Fitting a nanobody to a thioredoxin-like fold

An exposed tryptophan and leucines lie among amides and charged groups at this site, so a binder must cover greasy surface while giving the polar atoms partners in place of water. The target is a thioredoxin-like fold domain-containing protein from Actinomycetota. All structures and binding changes here are computed, not measured.

Target: MSSYLLDKESEELLIAVIKNDCPTCQLLIPTLDNLGKAGKVTVVLQDEIDFPSEADWVIDDKELEVSWNLNLDSVPTLLHFKNGREIERTVGWSREEWRKITGDSTLGDDLPEFKPG

Starting nanobody: QVQLQESGGGLVQAGGSLRLSCAAAGRDLSDYRFGWFRQAPGKEREFVGTMRWSGDTAYYADSVKGRFIISRDNAKNTVYLQMNSLKPEDTAVYYCAARPLTRASSNDIPYWGQGTQVTVSS

Predicted structure:
């Protein structure tokens, strides 16, 4: 069984996974919406969380097959893939880690320094 | 590598309960994530739920949330699927799967058991 998202070769891919009953995920919704609109992240929804955008970069994972293929333990999780292979991930919100992974040094100026998942 | 053997399937009335077992054999089982899948006749195999061997965190497909519970017994090297409030649509062959707790890759292939049949009559 192959992951649809992991079959994309040669490209850098950032994946953020969130769910509804997750305070840190809720905190990140506007940030993730902005990143997705900027073409920087694919957002994976584990349930009926109310996400403001409907777009190709918003993936319905209510059946959790994508999450299984990503070896997820908790949410939110931000994953960085290169050529179909994960090179790093971070769990929860960390301004420093998210800025490093996204390459956006202004990300989360209005968010706390850290909030666990 | 891991070898998996499911058991505990059978015929049960709607509204009833059944507990499936997945006996695991291998070294360093704590380095694996375990999952339950099912396949109904004429349908594709679908994810049911997952739990890390070493953790207590479980995730469930929406169709079984609140009714199914994954647990483990480390002394017996066994993962369980407790199925409650069973419905005819839960009828399927249930499979246990294990995959390493490593960085994700499009080339990863889980280890699979051979499956156990669950039939829920109305």
């Amino acid at each position: 069984m192959s992951s649809y998202l992991l079959d994309k070769e040669s490209e850098e891919l950032l994946i953020a996974v969130i769910k509804n009953d997750c305070p840190t995920c809720q905190l990140l919704i506007p940030t993730l919406d902005n990143l997705g609109k900027a073409g920087k992240v694919t957002v994976v929804l584990q349930d009926e969380i109310d996400f403001p955008s409907e777009a190709d970069w918003v993936i319905d994972d209510k059946e959790l097959e994508v999450s299984w293929n990503l070896n997820l333990d908790s949410v939110p999780t931000l994953l960085h893939f290169k050529n179909g292979r994960e090179i790093e991930r971070t769990v929860g919100w960390s301004r420093e880690e998210w800025r490093k992974i996204t390459g956006d040094s202004t990300l989360g100026d209005d968010l706390p320094e850290f909030k666990p998942g | 590598q891991v070898q998996l053997q499911e058991s505990g399937g059978g015929l049960v009335q709607a509204g009833g309960s059944l507990r499936l077992s997945c006996a695991a054999a291998g070294r360093d089982l704590s380095d694996y994530r375990f999952g339950w899948f099912r396949q109904a006749p004429g349908k594709e195999r679908e994810f049911v739920g997952t739990m890390r061997w070493s953790g207590d965190t479980a995730y469930y497909a929406d169709s079984v949330k609140g009714r199914f519970i994954i647990s483990r017994d480390n002394a017996k090297n066994t993962v369980y699927l407790q199925m409650n409030s069973l419905k005819p649509e839960d009828t399927a062959v249930y499979y246990c799967a294990a995959r390493p707790l490593t960085r994700a890759s499009s080339n990863d292939i889980p280890y699979w058991g051979q499956g156990t049949q669950v039939t829920v009559s109305s």

Numbering is sequential along each chain, without an antibody scheme. Mutations are in the nanobody, and each mutant is made from and compared with the best design so far.

1. Problem: How does R33P, in CDR1, compare with the starting design in affinity? Solution: It is predicted to fall short. Arg33 rests against target Trp68, hydrogen-bonds to the Leu72 backbone and forms a salt bridge with Asp73. Proline can supply neither polar interaction, a likely cause, though the mutant cannot be placed reliably.

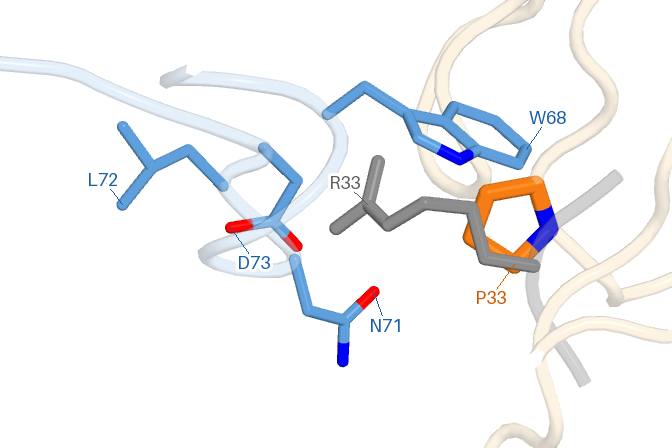
R33P near Trp68, Leu72 and Asp73, with the old side chain gray, the new one orange and target residues blue. Throughout, dashed lines are the polar contacts of just the one model drawn; a bond that most other predictions lack is treated as absent in the text.

2. Problem: Does R99I+S106G, in CDR3, impair binding? Solution: Yes, predicted binding is impaired. Arg99 lies against target Trp68 and hydrogen-bonds to Asn69, while Ser106 touches Leu6 and bonds backbone to backbone with Gly84. Isoleucine lacks a polar tip and glycine adds flexibility, but the mutant's pose is uncertain and neither mutation can be singled out.

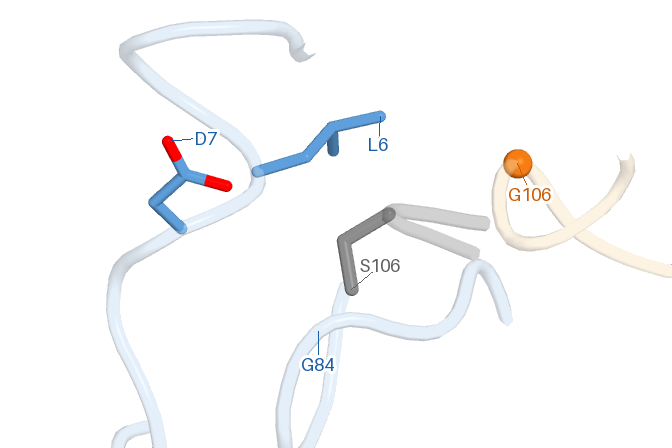
S106G near target Leu6, Asp7 and Gly84, laid onto the earlier design's pose.

3. Problem: Is there any benefit from F34Y, in CDR1? Solution: Neither benefit nor harm is predicted. Phe34 only grazes target Trp68, so an added hydroxyl may have little to engage. The mutant's placement is uncertain.

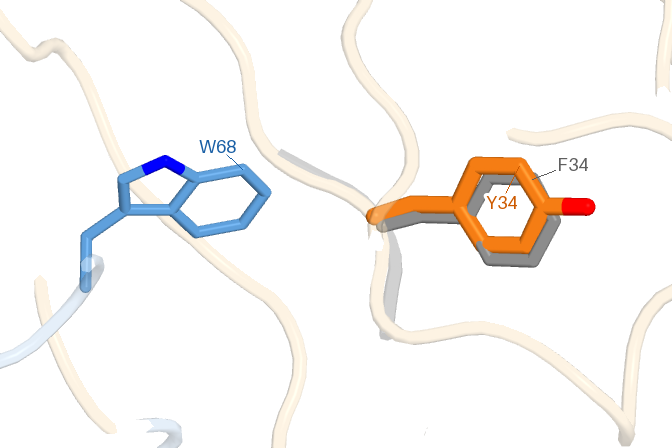
F34Y beside target Trp68.

4. Problem: Does R99L compromise binding? Solution: Yes, the model says it does. Leucine might still cover target Trp68, but its side chain cannot replace arginine's hydrogen bond to Asn69. That loss plausibly matters in this background, although no dependable pose confirms it.

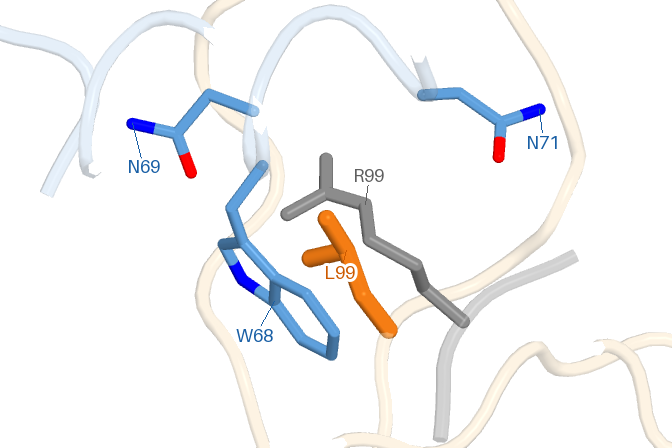
R99L near target Trp68, Asn69 and Asn71.

5. Problem: In what direction, if any, does R33L+R99L move binding? Solution: Downward, by prediction. Both arginines flanking target Trp68 become hydrocarbon side chains, unable to bond to Asn69, Leu72 or Asp73. The pose is unresolved, and since R99L is unfavorable alone, the share of R33L is unknown.

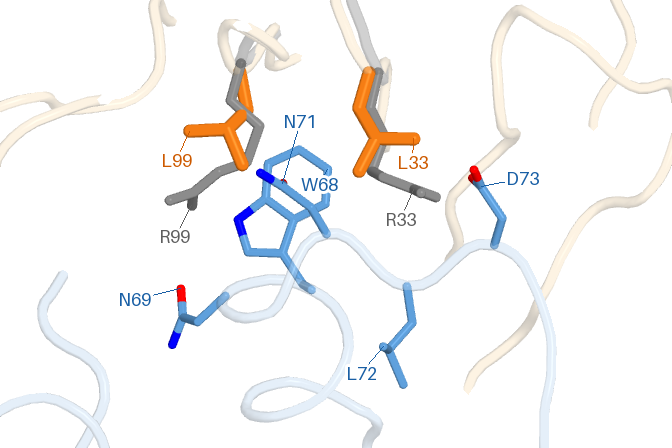
R33L+R99L around target Trp68, Asn69 and Asp73, laid onto the earlier design's pose.

6. Problem: How does S106D affect the bound state? Solution: Its computed stability is essentially unaltered. Like serine, Asp106 touches target Leu6 and keeps the backbone bond to Gly84. It also leans on Gly84, but its charge finds no partner.

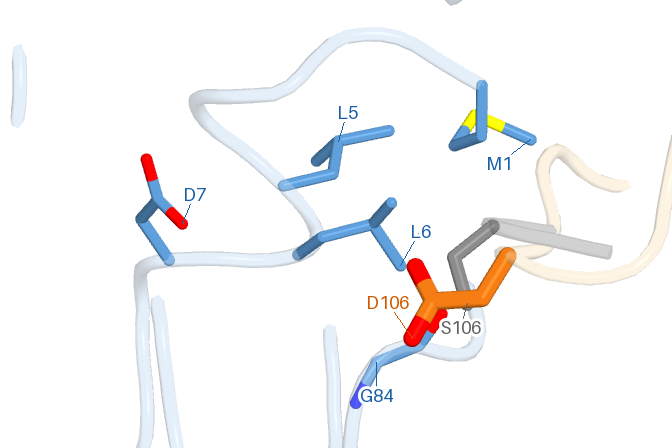
S106D near target Leu5, Leu6 and Gly84.

7. Problem: How does S106L compare with the best design so far? Solution: It is predicted to outperform it. Leu106 keeps the Gly84 backbone bond and trades target Leu6 for Met1, Glu9 and Phe81, probably burying nonpolar surface that serine and aspartate cannot. Elsewhere, the nanobody framework gains contacts with target Glu63 and Glu65, while its Tyr59 loses a bond to the Asp73 backbone. S106L is carried forward.

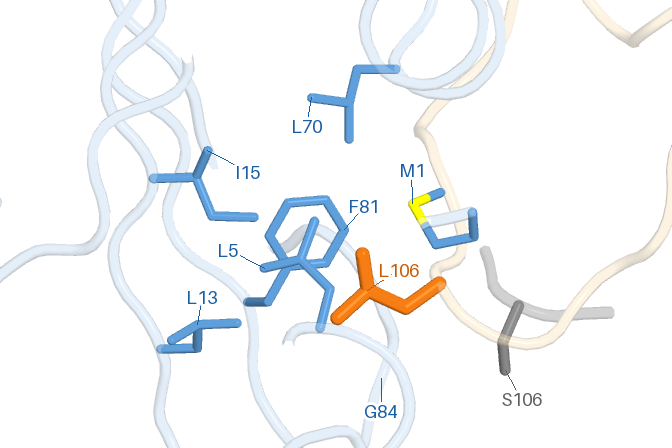
S106L among target Met1, Leu5, Phe81 and Gly84.

8. Problem: Does R99D impair binding? Solution: Yes, the predicted loss is large. Arg99 stretches along target Trp68 and Asn69, donating a hydrogen bond to the Asn69 backbone. Aspartate is short, negative and unable to donate that bond, which may explain the loss; no reliable pose emerges.

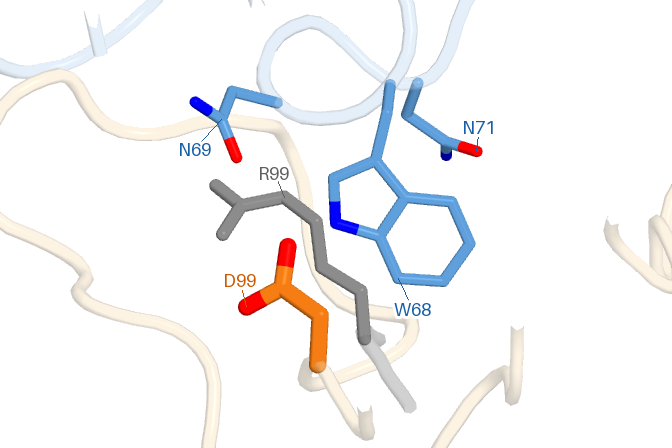
R99D near target Trp68, Asn69 and Asn71.

9. Problem: Does A97T, at the base of CDR3, bring any benefit? Solution: Yes, a predicted benefit. Alanine simply touches target Trp68, whereas threonine also hydrogen-bonds to it, so a small polar group seems to suit this spot. Nanobody Arg99 gains bonds to Asn71 and the Trp68 backbone, though Phe47 and Thr50 lose interactions with Trp68. A97T is kept.

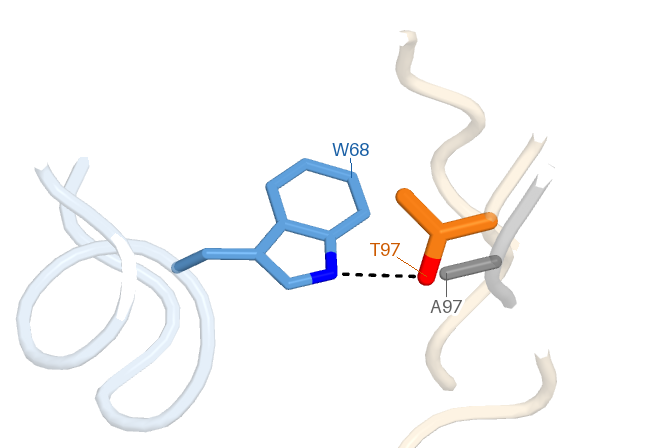
A97T beside target Trp68.

10. Problem: Does R99L+N107Y, in CDR3, compromise binding? Solution: No, it roughly matches the best design so far in the model. Leu99 still touches target Trp68 and Asn69 but gives up arginine's hydrogen bonds. Where Asn107 makes only glancing contact, tyrosine lies against Glu9, Gly84 and Arg85 and bonds to the Asn83 backbone. This may offset a loss at 99, but the background has also changed since mutant 4. Neither mutation is kept.

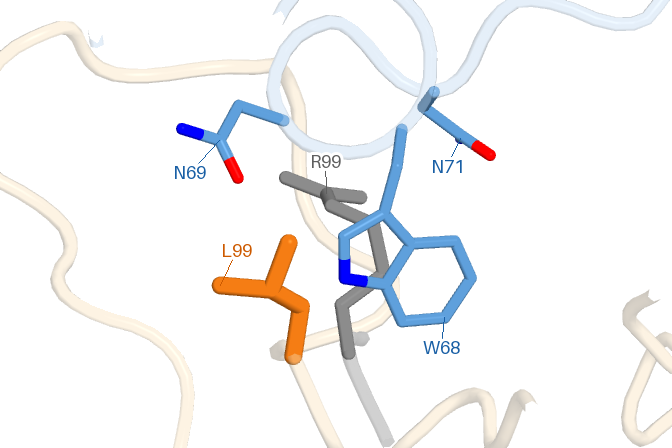
R99L near target Trp68, Asn69 and Asn71.

11. Problem: Which way, if any, does G35W in CDR1 move binding? Solution: Steeply downward, by prediction. Gly35 just brushes target Trp68, and a bulky indole probably crowds that ring or the nanobody's own residues. Without a trustworthy pose, the clash is an inference.

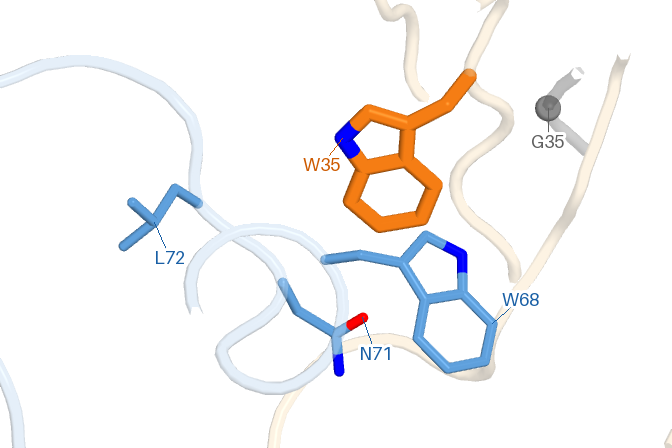
G35W near target Trp68, Asn71 and Leu72.

12. Problem: What does Y59R, in CDR2, do to the bound state? Solution: It leaves predicted stability about the same. Tyr59 by now only skims target Lys19, while arginine bonds to the Leu72 and Asp73 backbones and pairs with the Asp73 charge. The contacts do not explain the lack of gain, and the mutation is set aside.

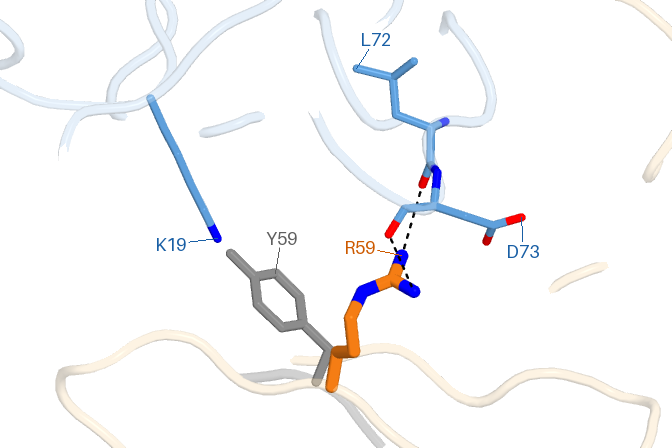
Y59R near target Lys19, Leu72 and Asp73.

13. Problem: How does S105T, in CDR3, compare with the best design so far? Solution: The predicted affinities match closely. Serine's hydrogen bond to the target Gly84 backbone gives way to faint contacts with Met1, Phe81, Gly84 and Arg85, suggesting that this bond is dispensable.

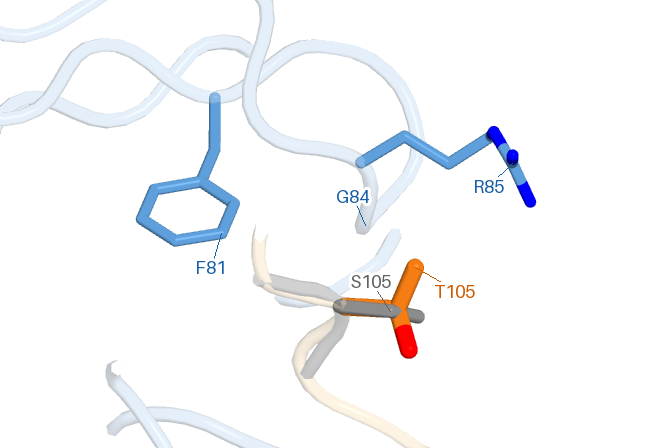
S105T near target Phe81, Gly84 and Arg85.

14. Problem: Does L101D, in CDR3, impair binding? Solution: No, it improves predicted binding. Leu101 bonds through its backbone to target Asn71, which Asp101 scarcely reaches, so the local contacts do not explain the gain. The effect may be indirect: nanobody Arg52 gains a salt bridge with Asp73, and Arg99 shifts its packing from Asn71 to Asn69. L101D is carried forward.

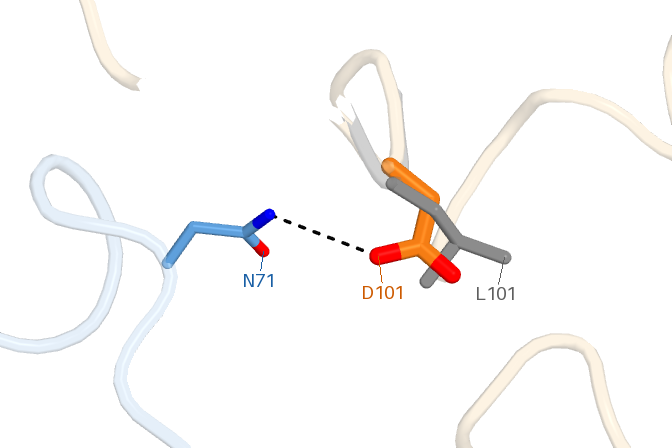
L101D beside target Asn71.

15. Problem: Is there any benefit from Y59R+S105D? Solution: Yes, a benefit is predicted. Tyr59 has no stable target contact here, whereas Arg59 bonds to the Leu72 backbone. Asp105 exchanges serine's Gly84 bond for close contact and a salt bridge with target Arg85. The earlier neutral result for Y59R hints that this charge pair matters, but S105D is never tested alone. Both are kept.

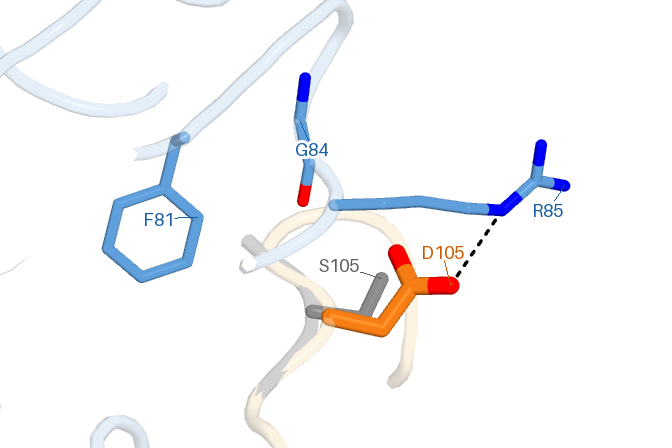
S105D near target Phe81, Gly84 and Arg85.

16. Problem: Does R99K compromise binding? Solution: No, it is predicted to match the best design so far. Like arginine, lysine lies along target Trp68 and Asn71 and bonds to Asn71 and the Asn69 backbone. Either long, positive donor appears to serve, and Arg99 stays.

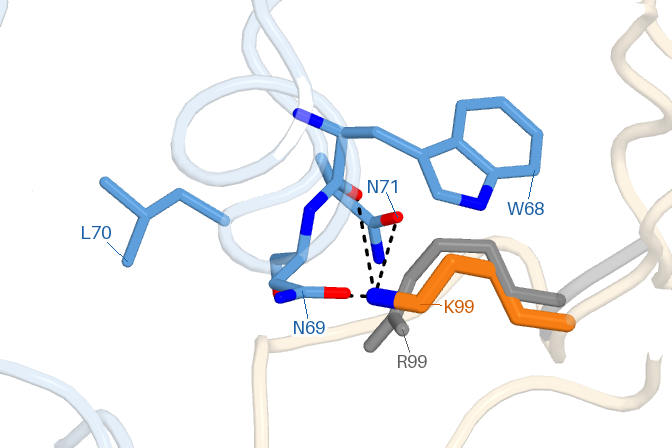
R99K near target Trp68, Asn69 and Asn71.

The best design overall is mutant 15, carrying Y59R+A97T+L101D+S105D+S106L. It is predicted to bind far better than the start, with a confidently modelled interface.

Final nanobody: QVQLQESGGGLVQAGGSLRLSCAAAGRDLSDYRFGWFRQAPGKEREFVGTMRWSGDTARYADSVKGRFIISRDNAKNTVYLQMNSLKPEDTAVYYCTARPDTRADLNDIPYWGQGTQVTVSS

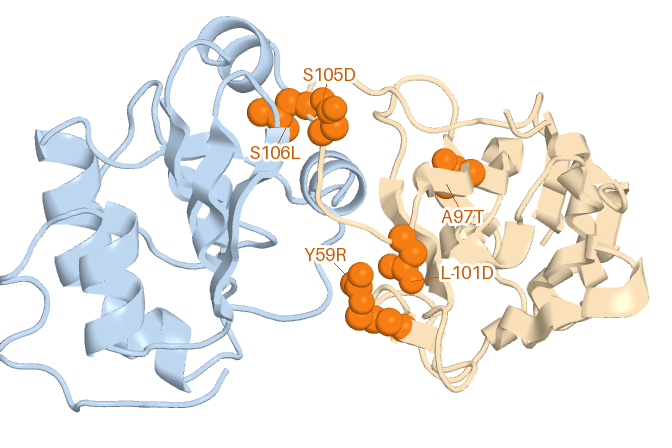
The final complex, with the target pale blue, the nanobody pale orange and side chains that differ from the start as orange spheres.

What does this target want? The predictions favor surrounding its Trp68 with side chains that both cover and hydrogen-bond: a small hydroxyl-bearing residue at nanobody position 97, arginine or lysine at 99 to reach Asn69 and Asn71, and arginine at 33, which joins Arg52 in pairing with target Asp73. Framework Phe37 and Phe47 cover target Leu64.

Further along CDR3, the backbones of Ala104 and Leu106 bond to target Glu86 and Gly84. Here the predictions favor a hydrophobic side chain at 106, against target Met1 and Phe81. They also favor aspartate at 101, for unclear reasons, and aspartate at 105, facing target Arg85, in combination with arginine at 59. They disfavor proline at 33, tryptophan at 35 and especially aspartate among the replacements at 99, where leucine is tolerated only in a later design that also carries Tyr107.